Student: The target is the anti-sigma factor antagonist from Actinomycetes bacterium: MGVGFEAEVDAGVVRIALSGDLDVSTAPSVEERLVELEDGGAERVILDLRGLGFIDSTGLSLLINADRRARRAGRRVTIVSGTGAPRRILETTGLKGRLDIVEDEPSSADAAEG

The starting antibody Fv is: VH: QVQLVQSGAEVKKPGSSVKVSCKASGGSFSSYSISWVRQAPGQGLEWMGWIRPKYGKTNYAQKFQGRVIITADESSNTAYMELNSLKSEDTAVYYCAKPRLRISLFSGNITYPEDEIWGQGTMVTVSS VL: DIVLTQTPLSLPVSLGDQASISCRSSQSFDPKSLFTFLHWYLQKPGQSPKLLIYKVSNRASGVPDRFSGSGSGTDFTLKISRVEAEDLGVYFCSQYYLNGYWTFGAGTKLELK

This is the structural model for those sequences.
């Protein structure tokens, strides 16, 4: 049980791929790393959830709080849900309409904002 | 194994422009950014800017803003750096590079899934 | 602007000597950060820079274990335990920032006495 955290920093954009379980036991450490990136001056963050097998209400709160922090700073967080369990939970909880969510890696058309 | 191969040396007159190419081979070009760095003879390294080819987004160092244009062609896996209004002070070797910036952490295990890559350099000489 | 200051600018050595090169940043780095992108390069005459050490202390592929990097806060060090002829050249430290800027120190020339 655990969470994988892969970060790619590329010209002001940070892509973070999460794998494993995002729950009460793992979400605090992931959020600490997210805040570190935000404080370090990342212009845009992409959170890729496609590798997650599980996400609970604590993991969802992490996503909501990351979106809130970004909006307050005038920055953007994009969430890549994939087609598995994270997508289904985001749809079921109604967060798909509240968060900037894409199913797969952003296309070239989406890059106009990045 | 990704490699960056640059176009050949150029000799230019003051006031003209130069466009240096940087072709990626052995991997997906759209998965990473390309930076341009120059080095005047006997001098240090100076970052000029970057491009994210997938997104087409660029950022330029303040010193070069207004004179440099960095572009990319995903279909040919090639990035370009164009420097306008050349002066003798622009005589330098121009490099394209992909810095090592990726880390992976799983259950306390840290790995570094990519290498840093530099092109061979392109000498641009600006003389009357 | 963030400045990386290398000392010394020239380091004459004999083969087999220990060598130590300092890089000081005008901005402090959090020692707990996973994202301290402070790198060290060796540039030999007529060649592009070659990555030696990435993220303070990690040796790049193929780099001998006589090279080591350390440091935190504002002060970073590259050490060579026993200098060999192939180690001669100019050493640069660099910092890549999360906002996309990339900066370099002025370089340290490692040369024979």
């Amino acid at each position: 049980m655990g969470v994988g955290f892969e970060a790619e920093v590329d010209a002001g954009v940070v892509r973070i791929a999460l794998s494993g379980d995002l729950d009460v036991s793992t979400a605090p450490s992931v959020e600490e790393r997210l805040v570190e990136l935000e404080d370090g001056g990342a212009e845009r963050v992409i959170l890729d959830l496609r590798g997650l097998g599980f996400i609970d209400s604590t993991g969802l709160s992490l996503l909501i709080n990351a979106d809130r922090r970004a909006r307050r700073a005038g920055r953007r967080v994009t969430i890549v849900s994939g087609t598995g369990a994270p997508r289904r939970i985001l749809e079921t909880t109604g967060l798909k309409g509240r968060l900037d969510i894409v199913e797969d890696e952003p296309s070239s058309a989406d890059a106009a904002e990045g | 194994q990704v490699q960056l191969v640059q176009s050949g040396a150029e000799v230019k007159k003051p006031g003209s422009s130069v466009k240096v190419s940087c072709k990626a081979s052995g991997g997906s070009f759209s998965s990473y950014s390309i930076s341009w760095v120059r080095q005047a003879p006997g001098q240090g390294l100076e970052w000029m800017g970057w491009i994210r080819p997938k997104y087409g987004k660029t950022n330029y160092a303040q010193k070069f803003q207004g004179r440099v244009i960095i572009t990319a062609d995903e279909s040919s896996n090639t990035a370009y750096m164009e420097l306008n209004s050349l002066k003798s002070e622009d005589t330098a070797v121009y490099y394209c590079a992909k810095p090592r910036l990726r880390i992976s952490l799983f259950s306390g295990n840290i790995t570094y899934p990519e290498d840093e890559i530099w092109g061979q350099g392109t000498m641009v000489t600006v003389s009357s | 602007d963030i400045v990386l200051t290398q000392t010394p600018l020239s380091l004459p050595v004999s083969l087999g000597d220990q060598a130590s090169i300092s890089c000081r940043s005008s901005q402090s780095f959090d020692p707990k950060s996973l994202f301290t992108f402070l790198h060290w390069y060796l540039q030999k005459p007529g060649q592009s820079p070659k990555l030696l050490i990435y993220k303070v202390s990690n040796r790049a592929s193929g780099v001998p274990d006589r090279f080591s990097g350390s440091g935190s806060g504002t002060d970073f060090t590259l050490k060579i335990s026993r200098v060999e002829a192939e180690d001669l050249g100019v050493y640069f430290c660099s910092q890549y920032y999360l906002n996309g800027y990339w900066t370099f120190g002025a370089g340290t020339k490692l040369e024979l006495k």

All structures and binding outcomes here are computed predictions, not measurements.

Numbering each chain sequentially, heavy-chain (HC) Leu101 packs against target Val9 and shares a backbone hydrogen bond with it. True or false: HC L101G would cost some binding.

Tutor: False; predicted binding is retained. The pose shifts, but glycine keeps the backbone bond, suggesting the side chain is dispensable. The starting design remains our reference, the best so far.

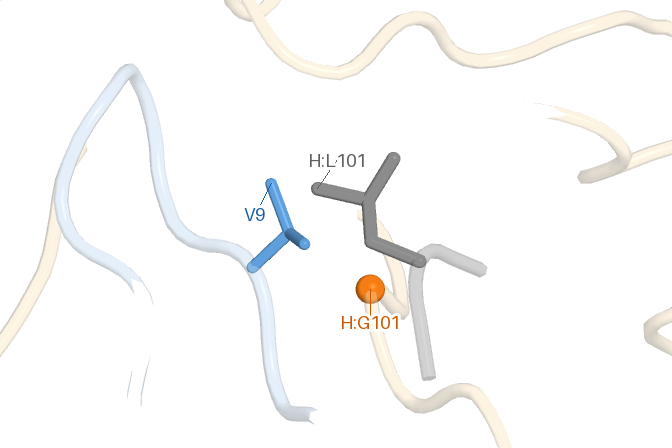
HC L101G beside target Val9, with the old side chain gray, the new one orange and target residues blue. Here and below, any dashes link polar atoms that lie close in one sampled model; some don't hold up in repeat predictions, and the text doesn't count them.

Student: HC Ser33 hydrogen-bonds to target Asp10, and the HC Lys54 backbone to target Ser108. Is HC S33L/K54N likely to gain or lose affinity?

Tutor: It is predicted to lose affinity, and no reliable pose emerges. Leucine lacks serine's hydrogen-bonding hydroxyl, but either mutation could be responsible.

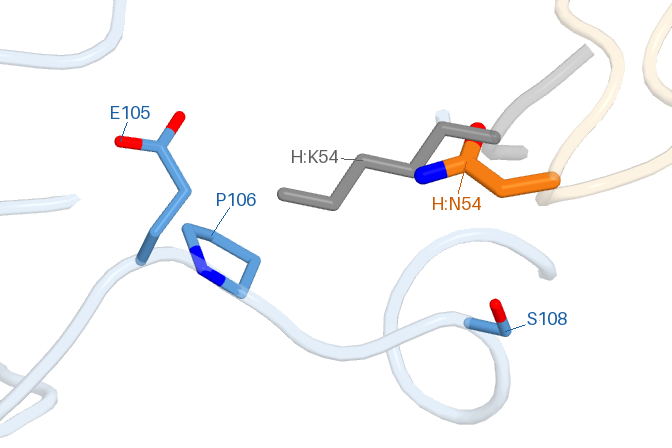
HC K54N overlaid on the reference pose, near target Glu105, Pro106 and Ser108.

Student: HC Phe106 rests on target Val3 and Gly4, while light-chain (LC) Gly100 grazes target Ala11 and Gly12. Classify binding with HC F106I and LC G100D as increased, decreased or unchanged.

Tutor: Decreased, in the prediction. The pose is too uncertain to read contacts from, so the cause stays open.

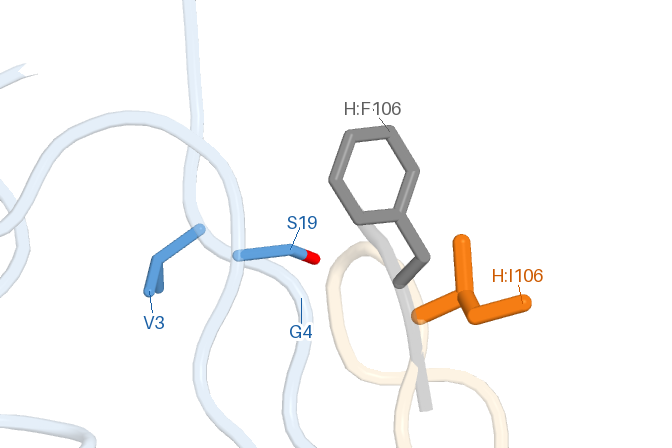
HC F106I overlaid on the reference pose, near target Val3, Gly4 and Ser19.

Student: HC Glu114 has no stable target contact, and LC Asn99 brushes target Gly12 and Gly41. True or false: HC E114A with LC N99T would weaken binding.

Tutor: False; predicted binding improves, making this the reference. Neither new residue makes much contact, but HC Arg52 and Lys54 gain salt bridges to target Glu43 and Asp110, respectively. Removing a negative charge may suit this acidic target, though neither mutation is isolated.

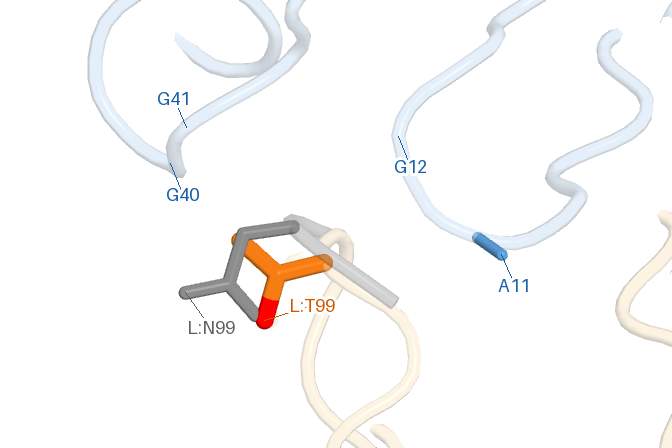
LC N99T near target Ala11, Gly12, Gly40 and Gly41.

Student: HC Ser31 hydrogen-bonds through its backbone to target Ser108, HC Tyr55 contacts target Asp110 and Glu113, HC Arg100 pairs with target Glu8, and LC Tyr96 grazes target Ala11. Would HC S31G/Y55R/R100E with LC Y96R gain or lose affinity?

Tutor: A large loss is predicted. The new residues make fleeting contact at most, and the salt bridge to target Glu8 disappears. HC Glu100 is plausibly repelled there, though all four mutations may contribute.

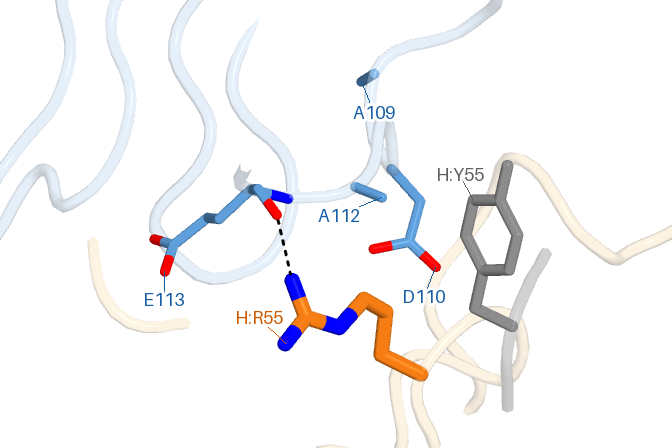
HC Y55R near target Ala109, Asp110, Ala112 and Glu113.

Student: HC Lys57 forms a salt bridge with target Glu43 and lies against target Glu113. How would you classify HC K57S?

Tutor: Predicted binding decreases. Serine makes no lasting contact, and HC Arg52 also loses its bridge to target Glu43, so the lysine seems to support a charged network in this reference.

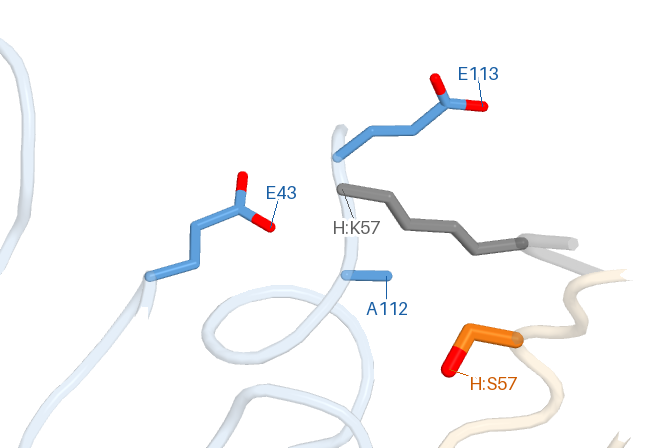
HC K57S near target Glu43, Ala112 and Glu113.

Student: LC Leu98 packs against target Val9, Leu37 and Gly40, with a backbone bond to target Gly12. True or false: LC L98V would cost binding.

Tutor: False; modelled binding rises, and the mutation is kept. Valine retains the backbone bond and trades target Leu37 for Ala42. The shorter side chain may fit this hydrophobic patch better.

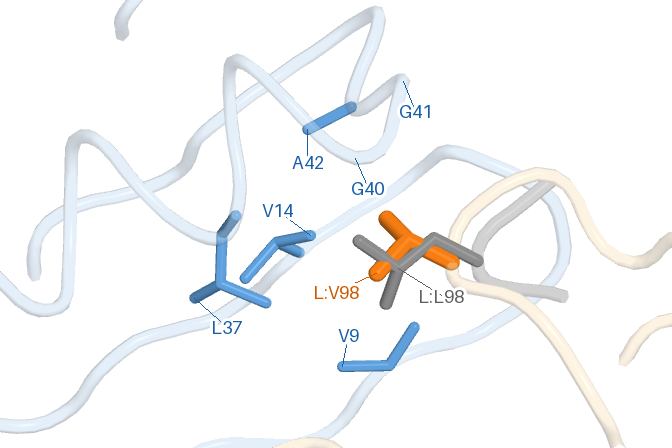
LC L98V among target Val9, Val14, Leu37, Gly40, Gly41 and Ala42.

Student: HC Leu105 and LC Phe35 both touch target Phe5 and Arg33, and LC Phe35 also reaches target Glu36 and Leu37. Assess HC L105I with LC F35T.

Tutor: This mutant is expected to gain affinity and becomes the reference. Isoleucine preserves leucine's contacts, while threonine keeps only target Leu37. LC Leu34 now settles against target Glu36 and Leu37, perhaps using room the ring vacated, but the pair shares the credit.

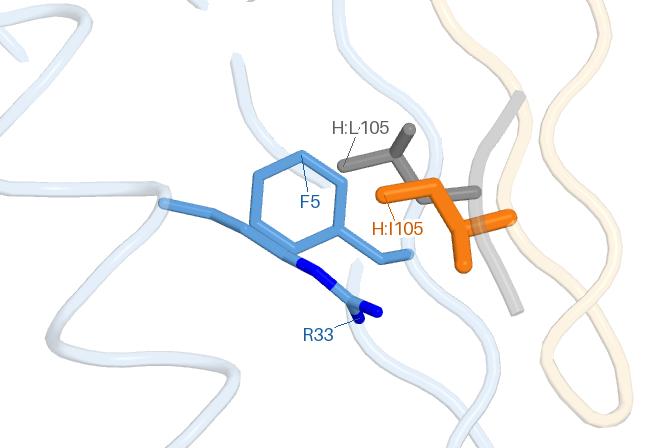
HC L105I beside target Phe5 and Arg33.

Student: HC Ser30 only skims target Ala109. Is binding increased, decreased or unchanged by HC S30N?

Tutor: Essentially unchanged in the prediction, so the reference stands. Asparagine finds no stable partner, consistent with a peripheral position.

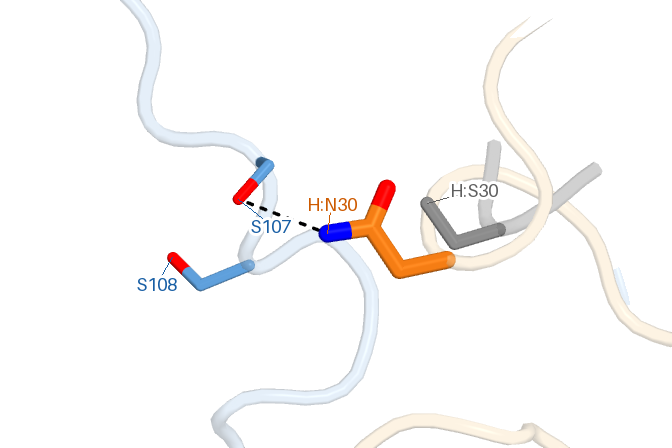
HC S30N near target Ser107 and Ser108.

Student: HC Ser31 brushes target Asp10 and Ser108, HC Arg52 engages target Ala11, Val13 and Glu43, HC Ser104 hydrogen-bonds to target Glu6, and HC Pro113 has no lasting contact. True or false: HC S31D/R52F/S104T/P113K would weaken binding.

Tutor: False; computed binding improves, and all four carry forward. HC Phe52 lies against target Asp10 and Val13, while the other three make little or no contact. HC Tyr55 gains packing with target Val13 and Arg44. Aromatic packing may outweigh the lost polar bonds, though no single mutation can be credited.

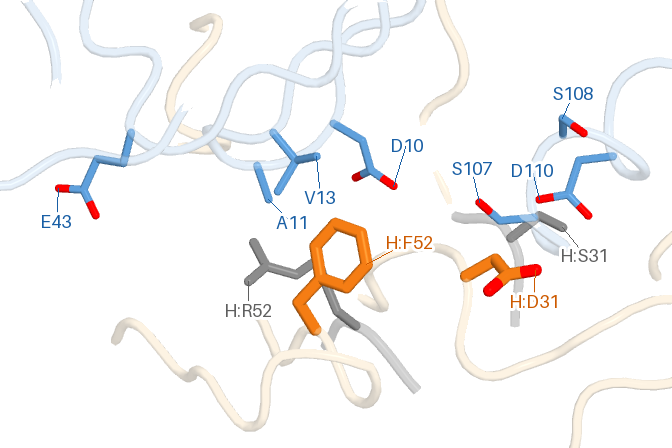
HC R52F/S31D near target Asp10, Ala11, Val13, Glu43 and Ser108.

Student: HC Ser28 has no stable contact, and HC Phe106 rests on target Val3. Would HC S28P/F106G gain or lose affinity?

Tutor: It is predicted to lose affinity. Neither new residue holds onto the target. Both mutants lacking HC Phe106 fare worse, hinting that the ring matters, although each carries a second mutation.

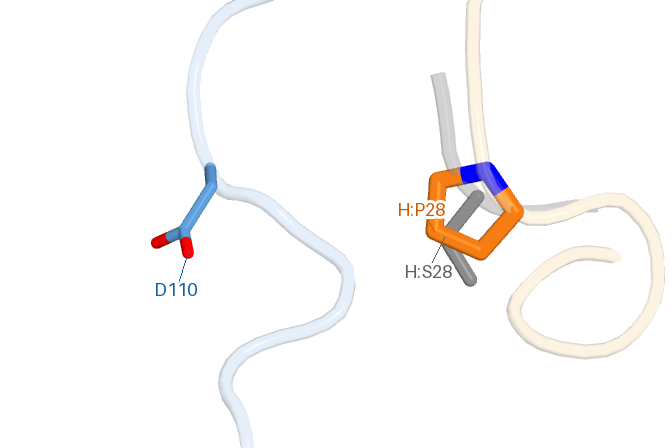
HC S28P with target Asp110.

Student: HC Tyr55 packs against target Val13 and Arg44, and HC Lys57 pairs with target Glu43. HC Leu101 and Ile103 make backbone bonds to target Val9 and Ala7. Classify HC Y55D/K57R/L101Y/I103P.

Tutor: Predicted binding is sharply decreased. Both backbone contacts persist, but HC Asp55 loses the packing and HC Arg57 the salt bridge. Those losses may explain it, and proline could also strain the paired strand.

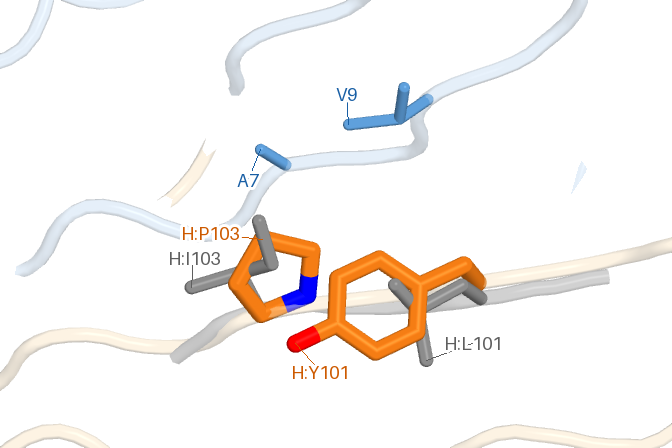
HC I103P/L101Y beside target Ala7 and Val9.

Student: HC Pro99 makes no persistent target contact. True or false: HC P99N would cost binding.

Tutor: False; it gains predicted binding and becomes the reference. Asparagine merely brushes target Val9 and Asp10, but HC Trp50, Lys54 and Tyr55 gain contacts with target Gly12, Pro106 and Ile46, respectively. Replacing proline may let the loops settle differently.

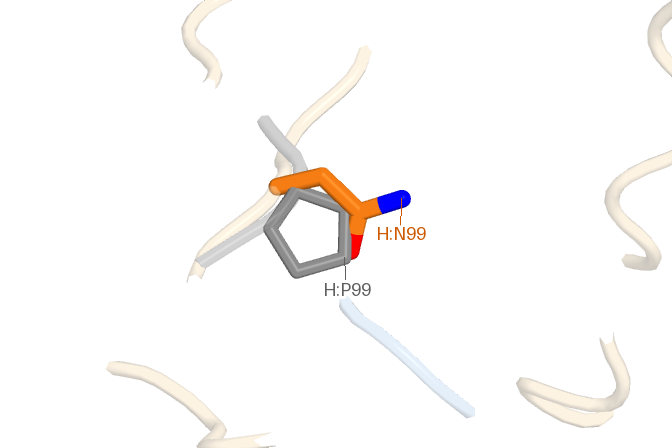
HC P99N, with no target residue close enough to draw.

Student: HC Asn109 also lacks a stable contact. Is HC N109K likely to gain or lose affinity?

Tutor: Likely neither; predicted affinity holds, and the reference stays. Lysine finds no partner either, suggesting that positive charge alone is not enough.

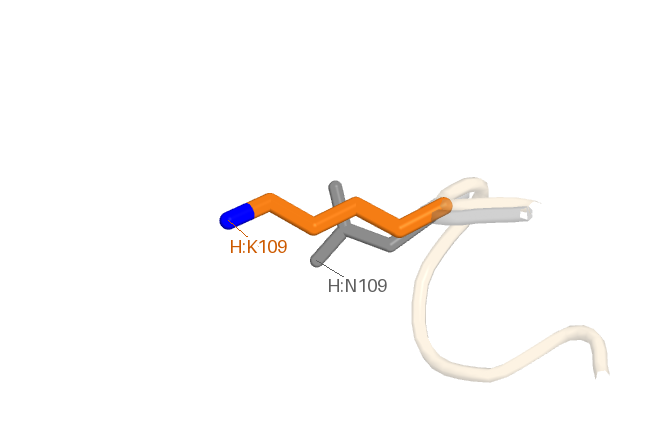
HC N109K, with no target residue within drawing range.

Student: HC Tyr55 contacts target Val13, Arg44, Ile46 and Ala111, and HC Arg100 bridges target Glu8 and Asp10. HC Ile105 touches target Phe5 and Arg33, while LC Tyr97 grazes target Ala11. Classify HC Y55S/R100E/I105L with LC Y97W.

Tutor: Greatly decreased, by prediction. HC Ser55 touches only target Glu113, HC Glu100 loses both bridges, HC Leu105 keeps only target Phe5, and LC Trp97 has no firm contact. Lost packing and charge repulsion are plausible causes.

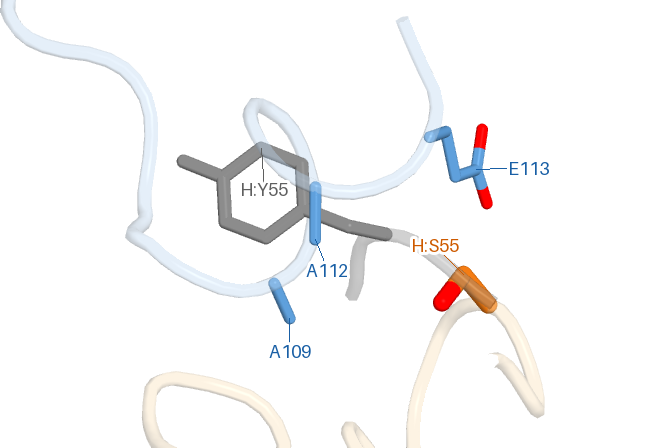
HC Y55S near target Ala109, Ala112 and Glu113, with the reference overlaid on the mutant's pose.

Student: Which design is best overall?

Tutor: The one carrying HC S31D/R52F/P99N/S104T/L105I/P113K/E114A and LC F35T/L98V/N99T. It has a confidently modelled interface and far better predicted binding than the start: VH: QVQLVQSGAEVKKPGSSVKVSCKASGGSFSDYSISWVRQAPGQGLEWMGWIFPKYGKTNYAQKFQGRVIITADESSNTAYMELNSLKSEDTAVYYCAKNRLRITIFSGNITYKADEIWGQGTMVTVSS VL: DIVLTQTPLSLPVSLGDQASISCRSSQSFDPKSLTTFLHWYLQKPGQSPKLLIYKVSNRASGVPDRFSGSGSGTDFTLKISRVEAEDLGVYFCSQYYVTGYWTFGAGTKLELK

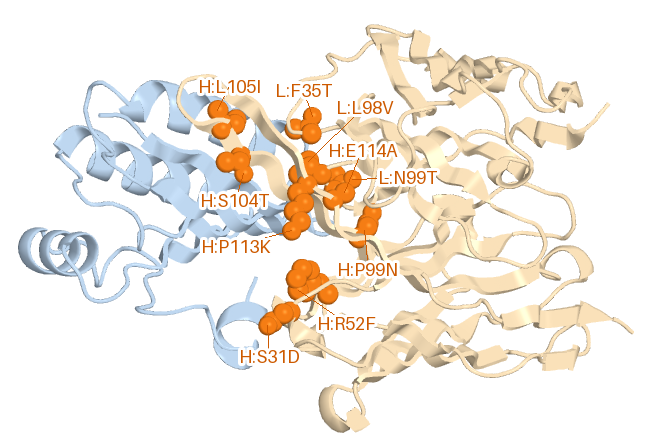
The final complex, with the target pale blue, the binder pale orange and the mutated side chains as orange spheres.

Student: What does this target want from a binder?

Tutor: The predictions favor a CDR-H3 that pairs with the target's strand, HC Leu101, Ile103 and Ile105 making backbone bonds to target Val9, Ala7 and Phe5. That strand's acidic Glu6, Glu8 and Asp10 suit positive or hydroxyl-bearing partners: HC Arg100, Arg102, Thr104 and Ser33.

They also favor aromatics at HC 52 and 55 against target Val13, a compact hydrophobic residue at LC 98 by target Val9, and LC Leu34 with a small neighbor against the target helix around Leu37.

They disfavor an acid at HC 100 and the loss of HC Tyr55 or Phe106, though that evidence comes from combined mutations. Shortening HC Lys57 to serine is unfavorable by itself, at least while it pairs with target Glu43.